Client: My target is a tape measure protein from an unclassified Caudoviricetes phage, possibly just one domain: MKVVKVVINVASTLFDLSDKALEKYSKLSGIPEYYLDARRISRHCPHLVRIVEEMGVEADTEDTALVIEEVKGDRYHILSTKEGVEYVITPEIVENIKWVRAI

The starting nanobody is: QVQLQESGGGLVQAGGSLRLSCAASGITYPILGTAWYRQTPGKQRERIAIIALYGSTNYVDSVKGRFTISRDDAKNTMYLQMNSLIPEDTAVYYCNLDLVINLRPEEFWGRGTQVTVSS

Modelled complex:
Amino acid sequence: MKVVKVVINVASTLFDLSDKALEKYSKLSGIPEYYLDARRISRHCPHLVRIVEEMGVEADTEDTALVIEEVKGDRYHILSTKEGVEYVITPEIVENIKWVRAI
Amino acid sequence: QVQLQESGGGLVQAGGSLRLSCAASGITYPILGTAWYRQTPGKQRERIAIIALYGSTNYVDSVKGRFTISRDDAKNTMYLQMNSLIPEDTAVYYCNLDLVINLRPEEFWGRGTQVTVSS
């Protein structure tokens, strides 16, 4: 089963990248930094994953806590709390939600 | 109803270790992530560790390398291994979890357990 690396923010803020991380993403992607919006970058993008893995805490803003979840399968969705803490879910998680059945 | 029960707190000498447990009952929804918070008198509750569904962790600097958060989803139990304890770790420790309910995270808290580290 394929593993997909997905970048999420587990701090109580909106997802974002440090200026250094955005600069590195700009170089890797070829997209000028002026046009970049961290929140529009695909969370499984290989460039983004590489940046977070290589930079560690330097990829964070002063408020974020970026981590990488290794998800099995080819689909994911990111849930966010009101405070901005993010979690990755998959169809397996949704299908595992069970209700008490009457007969 | 969801209930969280912390255990494993108490009095320990500096340099010692404790393992906190948080048993969750009434769980009918998947646990998205768990966190440990601590609070000293007069200060705001601080999140010190979080572990997400697929095992990714994050720690505040003051505990990094000394504390380890873990989860056992088969038992609906979360753990905080606390090593190399110092008096500054004295606090009430709370477990926290988020469940996915109707595709939304919903937050739940334990009652807390006191950890006291003597010099």
């Amino acid at each position: 089963m394929k593993v997909v690396k997905v970048v999420i923010n587990v701090a109580s803020t909106l997802f974002d990248l440090s200026d250094k991380a955005l600069e590195k993403y700009s170089k890797l992607s070829g997209i000028p930094e002026y046009y970049l919006d961290a929140r529009r970058i695909s969370r499984h993008c290989p460039h983004l994953v590489r940046i977070v893995e290589e930079m560690g805490v330097e990829a964070d803003t002063e408020d974020t806590a970026l981590v990488i979840e290794e998800v099995k399968g080819d689909r994911y969705h990111i849930l966010s709390t009101k405070e901005g803490v993010e979690y990755v879910i998959t169809p397996e998680i949704v299908e595992n939600i069970k209700w008490v059945r009457a007969i | 109803q969801v209930q969280l029960q912390e255990s494993g707190g108490g009095l320990v000498q500096a340099g010692g270790s404790l393992r906190l447990s948080c048993a969750a009952s009434g769980i009918t929804y998947p646990i998205l992530g768990t966190a440990w918070y601590r609070q000293t008198p007069g200060k705001q509750r601080e999140r010190i560790a979080i572990i997400a569904l697929y095992g990714s962790t994050n720690y505040v600097d003051s505990v990094k390398g000394r504390f380890t958060i873990s989860r056992d989803d088969a038992k609906n139990t979360m753990y905080l291994q606390m090593n190399s304890l110092i008096p500054e770790d004295t606090a009430v420790y709370y477990c926290n979890l988020d469940l996915v309910i109707n595709l939304r995270p919903e937050e739940f808290w334990g009652r807390g357990t006191q950890v006291t580290v003597s010099s």

How does it sit?

Consultant: Every structure and binding effect here comes from computation rather than experiment. Numbering is sequential along each chain, not by an antibody scheme.

The binder's CDR2 lies along a target strand, where the backbones of L53, Y54 and S56 hydrogen-bond to target E69. Binder R47, I50 and N58 meet the target loop at V10. In CDR1, Y29 and P30 rest against target I97, with P30 also reaching I93. Binder L32 and CDR3's D98 meet target Y87, while binder V100 and P105 lie against target L79.

Client: Does A52V improve binding, or is it a liability?

Consultant: It's predicted to improve binding, and becomes the baseline. In CDR2, A52 only grazes target E69. Valine rests against both E69 and Y87, and binder P105 now reaches Y87 too. The small branched side chain probably fills a gap between these target strands.

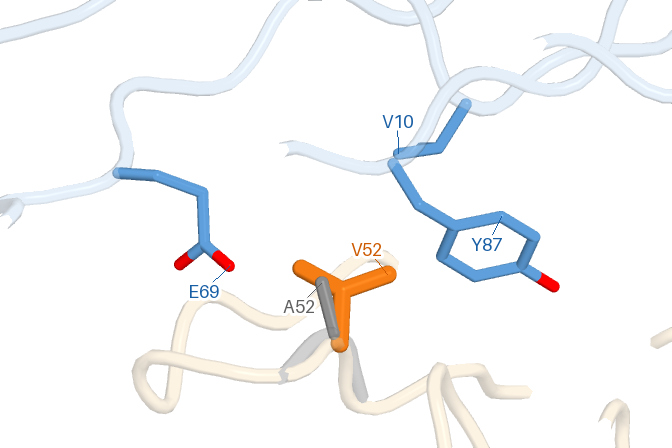
A52V beside target E69 and Y87, with the old side chain gray, the new one orange and target residues blue. The close-ups each come from a single predicted structure, whose polar contacts are dashed; the text counts only contacts that most of the models share.

Client: Suppose G33E were present. Would this become a poorer binder?

Consultant: Yes, a far poorer one in the predictions. CDR1's G33 just brushes target Y87, and the mutant has no reliable placement. There may be no room for a long, charged side chain.

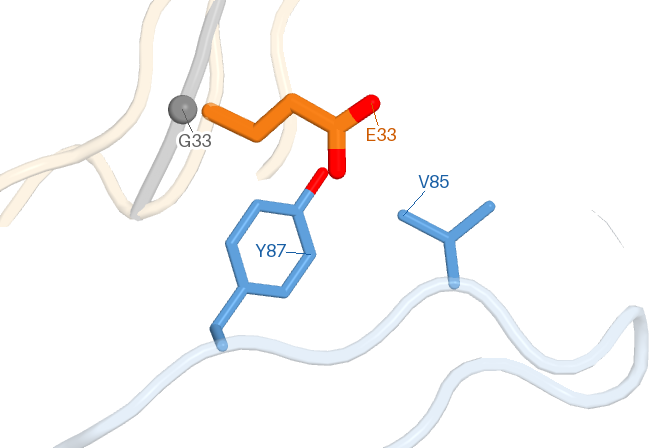
G33E laid onto the baseline pose, near target V85 and Y87.

Client: Can you tell me how binding shifts, if at all, with L32Y?

Consultant: Predicted binding shifts sharply downward. In CDR1, L32 sits against target L79 and Y87. With tyrosine the docking is uncertain, so I can only infer that its rigid, larger ring fits poorly.

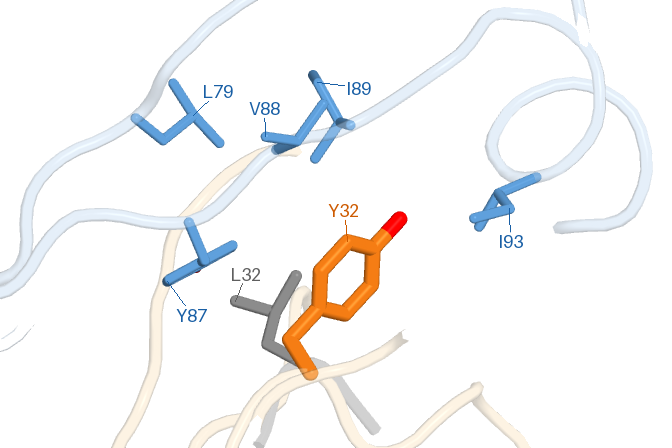
L32Y with target L79, Y87 and I89.

Client: Briefly, how does N102V fare against the baseline?

Consultant: It's predicted to fare far worse. CDR3's N102 leans on target W99, whereas valine finds no lasting partner, and binder P105 loses target Y87. Asparagine may help the loop hold a shape that branched valine disfavors.

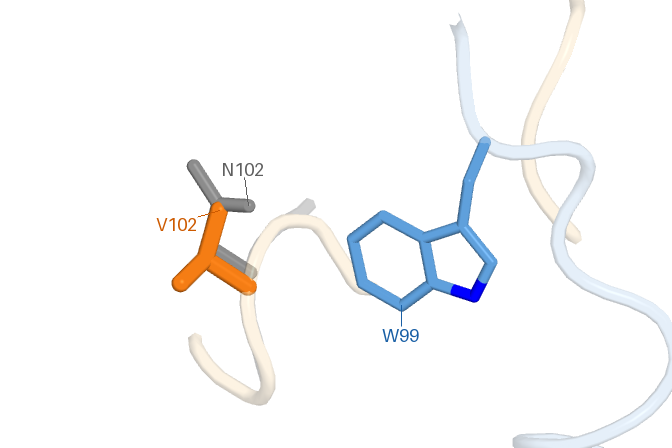
N102V beside target W99.

Client: Would L53Y/Y54F hurt how the binder sticks?

Consultant: No, it's expected to help, and both mutations join the baseline. These CDR2 positions keep their backbone bonds to target E69, and Y53 meets target I93 as leucine does. F54 retains target E69, V71 and V88 and adds E70 and I93, although binder L32 and V100 lose target L79. The ring's broader contact may explain the gain, but neither mutation is tested alone.

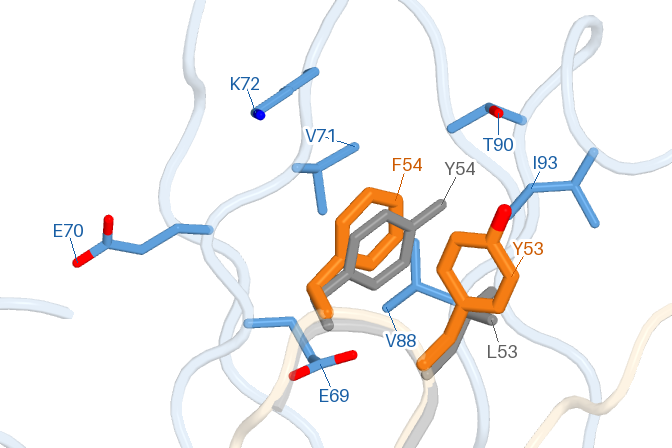
L53Y/Y54F with target E69, E70, V71, V88 and I93.

Client: Is P30D an improvement or a liability?

Consultant: It's a predicted liability. CDR1's P30 touches target I93 and I97, while aspartate keeps only I93. A charge probably suits this hydrophobic patch less than proline's nonpolar ring, which may also steady the loop.

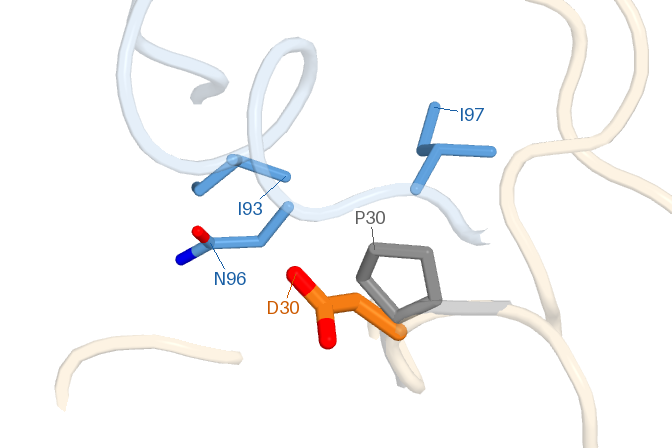
P30D near target I93 and I97.

Client: Suppose N58L/D98E were present. Would binding be poorer?

Consultant: Yes, it's computed to be much poorer. In CDR2, L58 keeps target V10 and adds A65. In CDR3, E98 still touches target Y87 but lacks aspartate's hydrogen bond to it. Binder Y53 also loses its backbone bond to target E69, and binder P105 leaves target S80 and Y87. Glutamate's extra length may misplace its carboxylate, though either mutation could contribute.

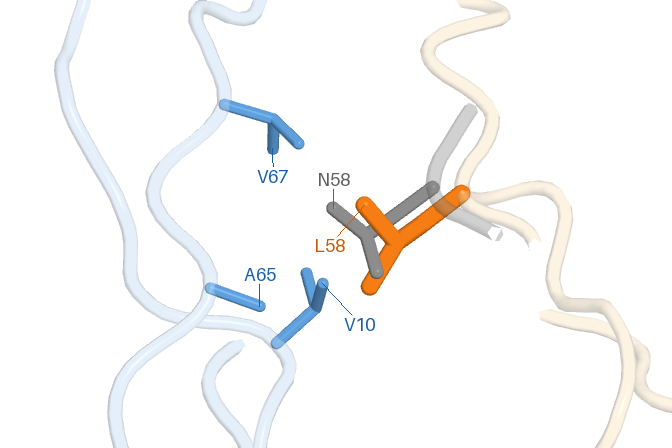
N58L, one mutation of the pair, with target V10, A65 and V67.

Client: How does binding shift, if at all, with G55V/P105K?

Consultant: It shifts steeply downward in the model, with no dependable pose. CDR2's G55 skims target E69, while CDR3's P105 spans target L79, S80, T81 and Y87. Glycine and proline both shape backbones in unusual ways, so replacing either might distort its loop.

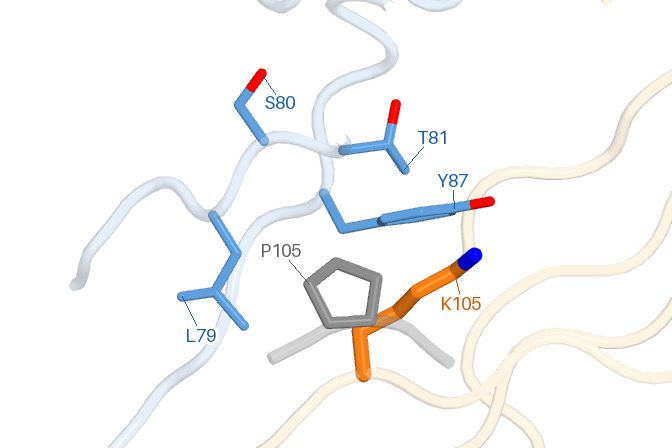
P105K from the double mutant, laid onto the baseline pose by target L79, S80, T81 and Y87.

Client: How does L103M fare?

Consultant: About equally, by prediction, so leucine stays. In CDR3, L103 touches V94 on a target helix. Methionine keeps that and adds target I89, but the extra contact brings no evident benefit.

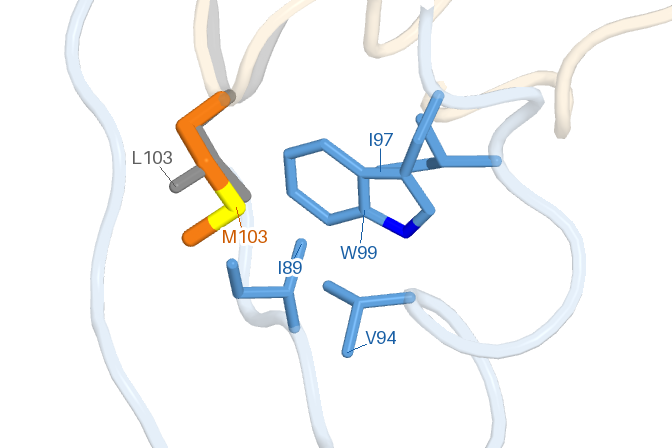
L103M beside target I89 and V94.

Client: Would D98L hurt binding?

Consultant: Yes, it's predicted to hurt badly. Leucine still lies against target Y87 but cannot hydrogen-bond to it. Binder L32 gains target I89, yet binder P105 loses target L79 and S80, and binder E107 comes near the likewise negative target E83. This single mutation suggests that the hydrogen bond helps position CDR3.

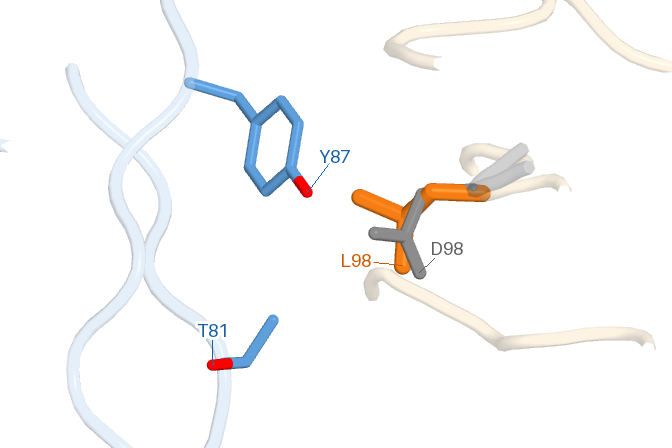
D98L with target T81 and Y87.

Client: Does G55R/S56Y improve binding, or is it a liability?

Consultant: It's a severe predicted liability. Binder G55 hardly meets the target, but S56 touches target V67 and hydrogen-bonds to E69 and the I68 backbone. The mutant cannot be placed with confidence. Large side chains may crowd CDR2 off this strand, though I can't separate their effects.

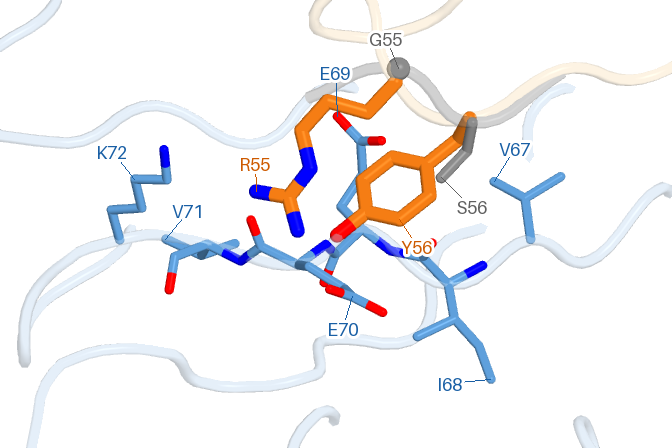
G55R/S56Y laid onto the baseline pose, along target V67 through K72.

Client: Suppose R104D were present. Would the binder be poorer?

Consultant: No, it's modelled as about as good as before, and the baseline keeps arginine. Neither residue holds a steady target contact from this CDR3 position, which may be why reversing the charge matters little. Binder P105 loses target L79 and S80 without apparent cost.

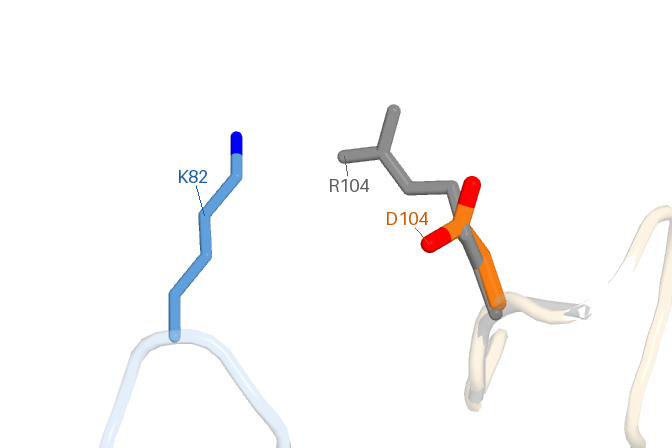
R104D with target K82.

Client: Could you tell me whether binding shifts with V52R/D98Y?

Consultant: Predicted binding shifts far downward. In the baseline, binder V52 and D98 both meet target Y87, with V52 also touching target E69. The mutant has no trustworthy pose, so nothing supports a salt bridge from arginine to E69. Either replacement may simply be too big.

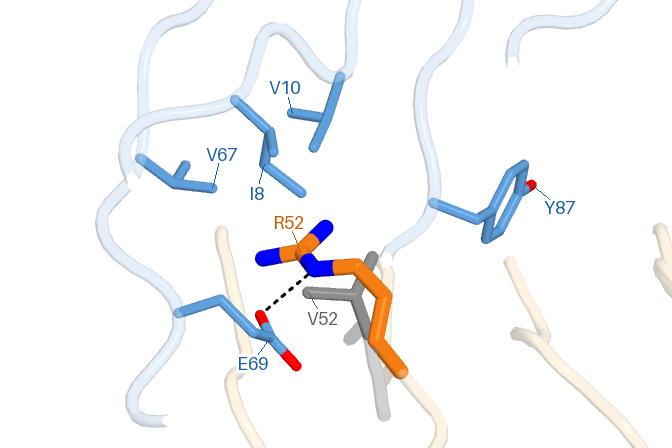
V52R, one mutation of the pair, near target V10, E69 and Y87.

Client: How does D98N/V100L fare compared with the baseline?

Consultant: It's predicted to fare better, and both mutations carry forward. In CDR3, N98 preserves the hydrogen bond to target Y87 without a charge. V100 only brushes target L79 and I97, whereas leucine settles against target I89 and V94. That hydrophobic reach plausibly helps, even as binder F54 loses target V88 and binder P105 loses target S80, but the result belongs to the pair.

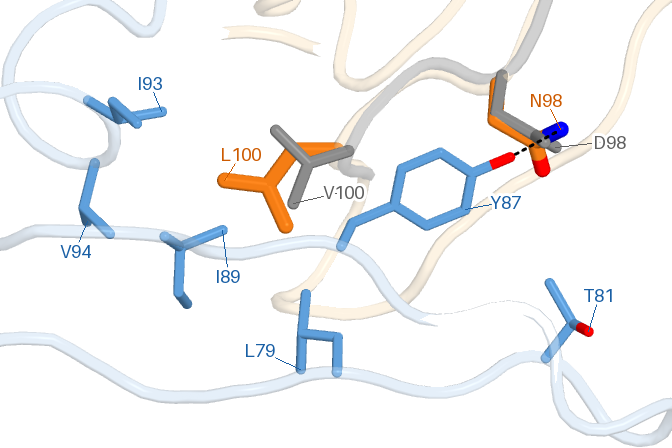
D98N/V100L with target L79, Y87, I89 and V94.

Client: Would L32Y/V52A hurt how it sticks?

Consultant: Yes, it's expected to hurt greatly. Binder L32 and V52 both rest on target Y87, and the mutant finds no convincing placement. This fits the earlier single mutants: tyrosine at 32 seems too bulky, and shrinking 52 back to alanine doesn't rescue it.

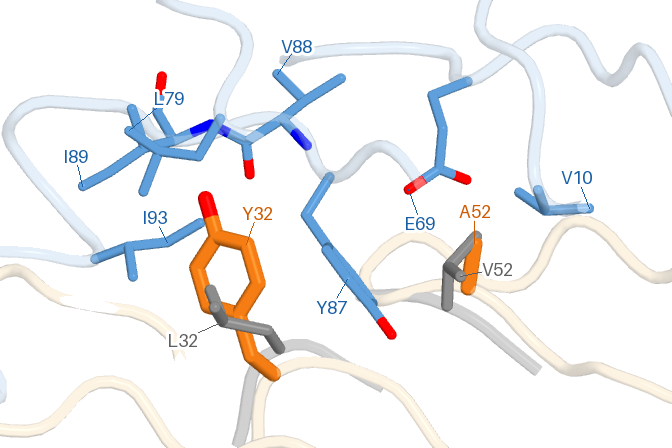
L32Y/V52A with target E69, L79 and Y87.

Client: Does L103G improve binding, or is it a liability?

Consultant: Neither; it's predicted to be neutral and isn't kept. Glycine gives up leucine's contact with target V94 and merely grazes L79, while binder F54 gains target T90. Together with the methionine result, this suggests that the side chain at 103 contributes little.

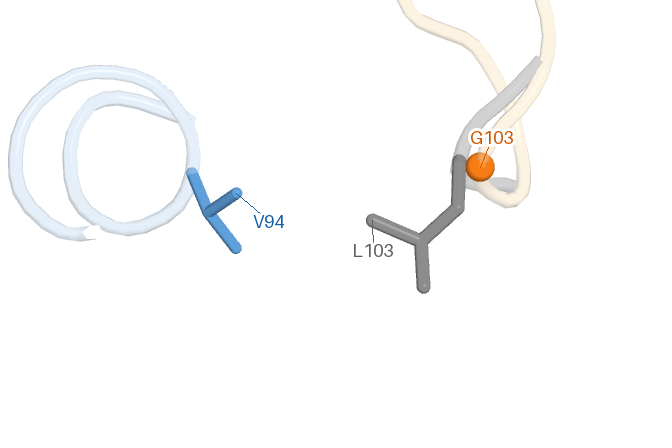
L103G beside target V94.

Client: Suppose S56A/N98D were present. Would binding suffer?

Consultant: No, it's expected to be about as good, and the baseline stands. Binder A56 loses serine's hydrogen bonds to target I68 and E69, but keeps its own backbone bond to E69 and still touches V67 and E69. Binder D98 bonds to target Y87 as asparagine does, and binder F54 gains target T90. Unless the mutations offset each other, the serine hydroxyl looks dispensable and either residue serves at 98.

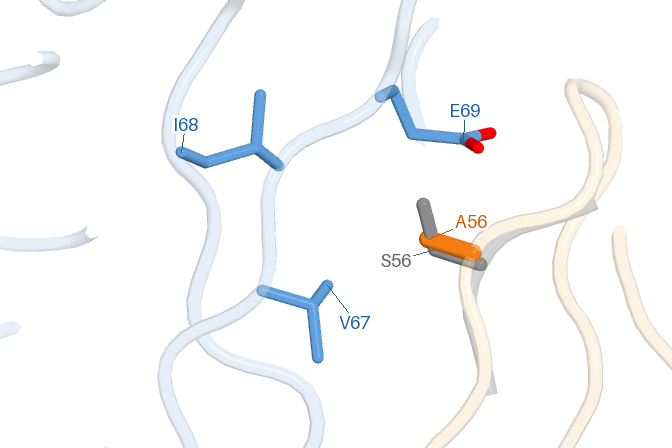
S56A, one mutation of the pair, with target V67, I68 and E69.

Client: How does binding shift, if at all, with L100M?

Consultant: It doesn't appreciably shift in the predictions, so leucine stays. Methionine keeps target I89 and V94 and adds L79. Binder L32, F54 and P105 gain target L79, T90 and S80, respectively. These additions yield no clear advantage, perhaps because leucine already covers the useful part of the patch.

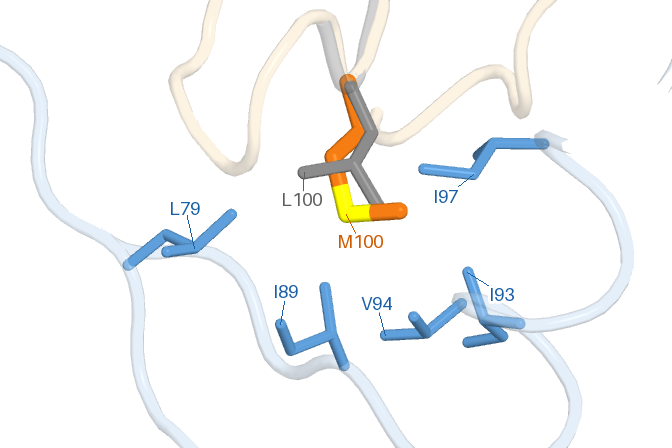
L100M with target L79, I89 and V94.

Client: Which design comes out best overall?

Consultant: The one carrying A52V/L53Y/Y54F/D98N/V100L. It's predicted to bind far better than the start, with a confidently modelled interface. Its sequence is: QVQLQESGGGLVQAGGSLRLSCAASGITYPILGTAWYRQTPGKQRERIAIIVYFGSTNYVDSVKGRFTISRDDAKNTMYLQMNSLIPEDTAVYYCNLNLLINLRPEEFWGRGTQVTVSS

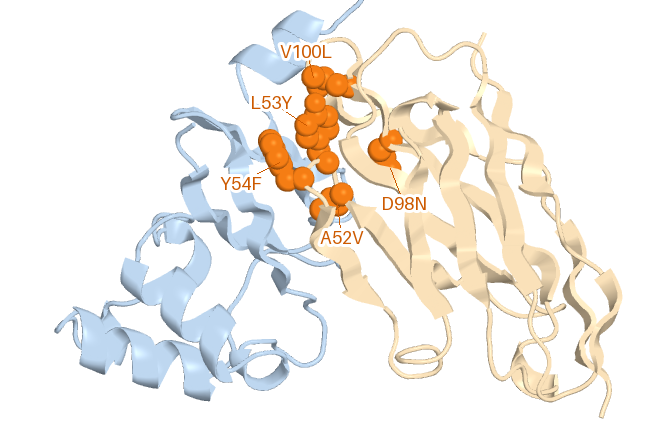
The whole final complex, with the target pale blue, the binder pale orange and side chains that differ from the start as orange spheres.

Client: So what does this target want from a binder?

Consultant: The predictions favor CDR2 held to target E69 by backbone hydrogen bonds from 53, 54 and 56, with valine at 52 and the aromatic pair Y53 and F54. Around target Y87, they favor binder L32, G33 and P105, plus a short hydrogen-bonding side chain at 98, either asparagine or aspartate. The target's hydrophobic I89, I93, V94 and I97 suit proline at binder position 30 and leucine or methionine at 100. Binder N102 is worth keeping, while 103 and 104 tolerate the replacements tried.

They disfavor tyrosine at 32, acidic residues at 30 or 33, valine at 102, and losing the hydrogen bond at 98. Larger residues at 55 and 56, arginine at 52, leucine at 58 and lysine at 105 are suspect too, though each appears only in a pair. Overall, the predictions favor a close fit around target E69 and Y87 over simply adding bulk or contacts.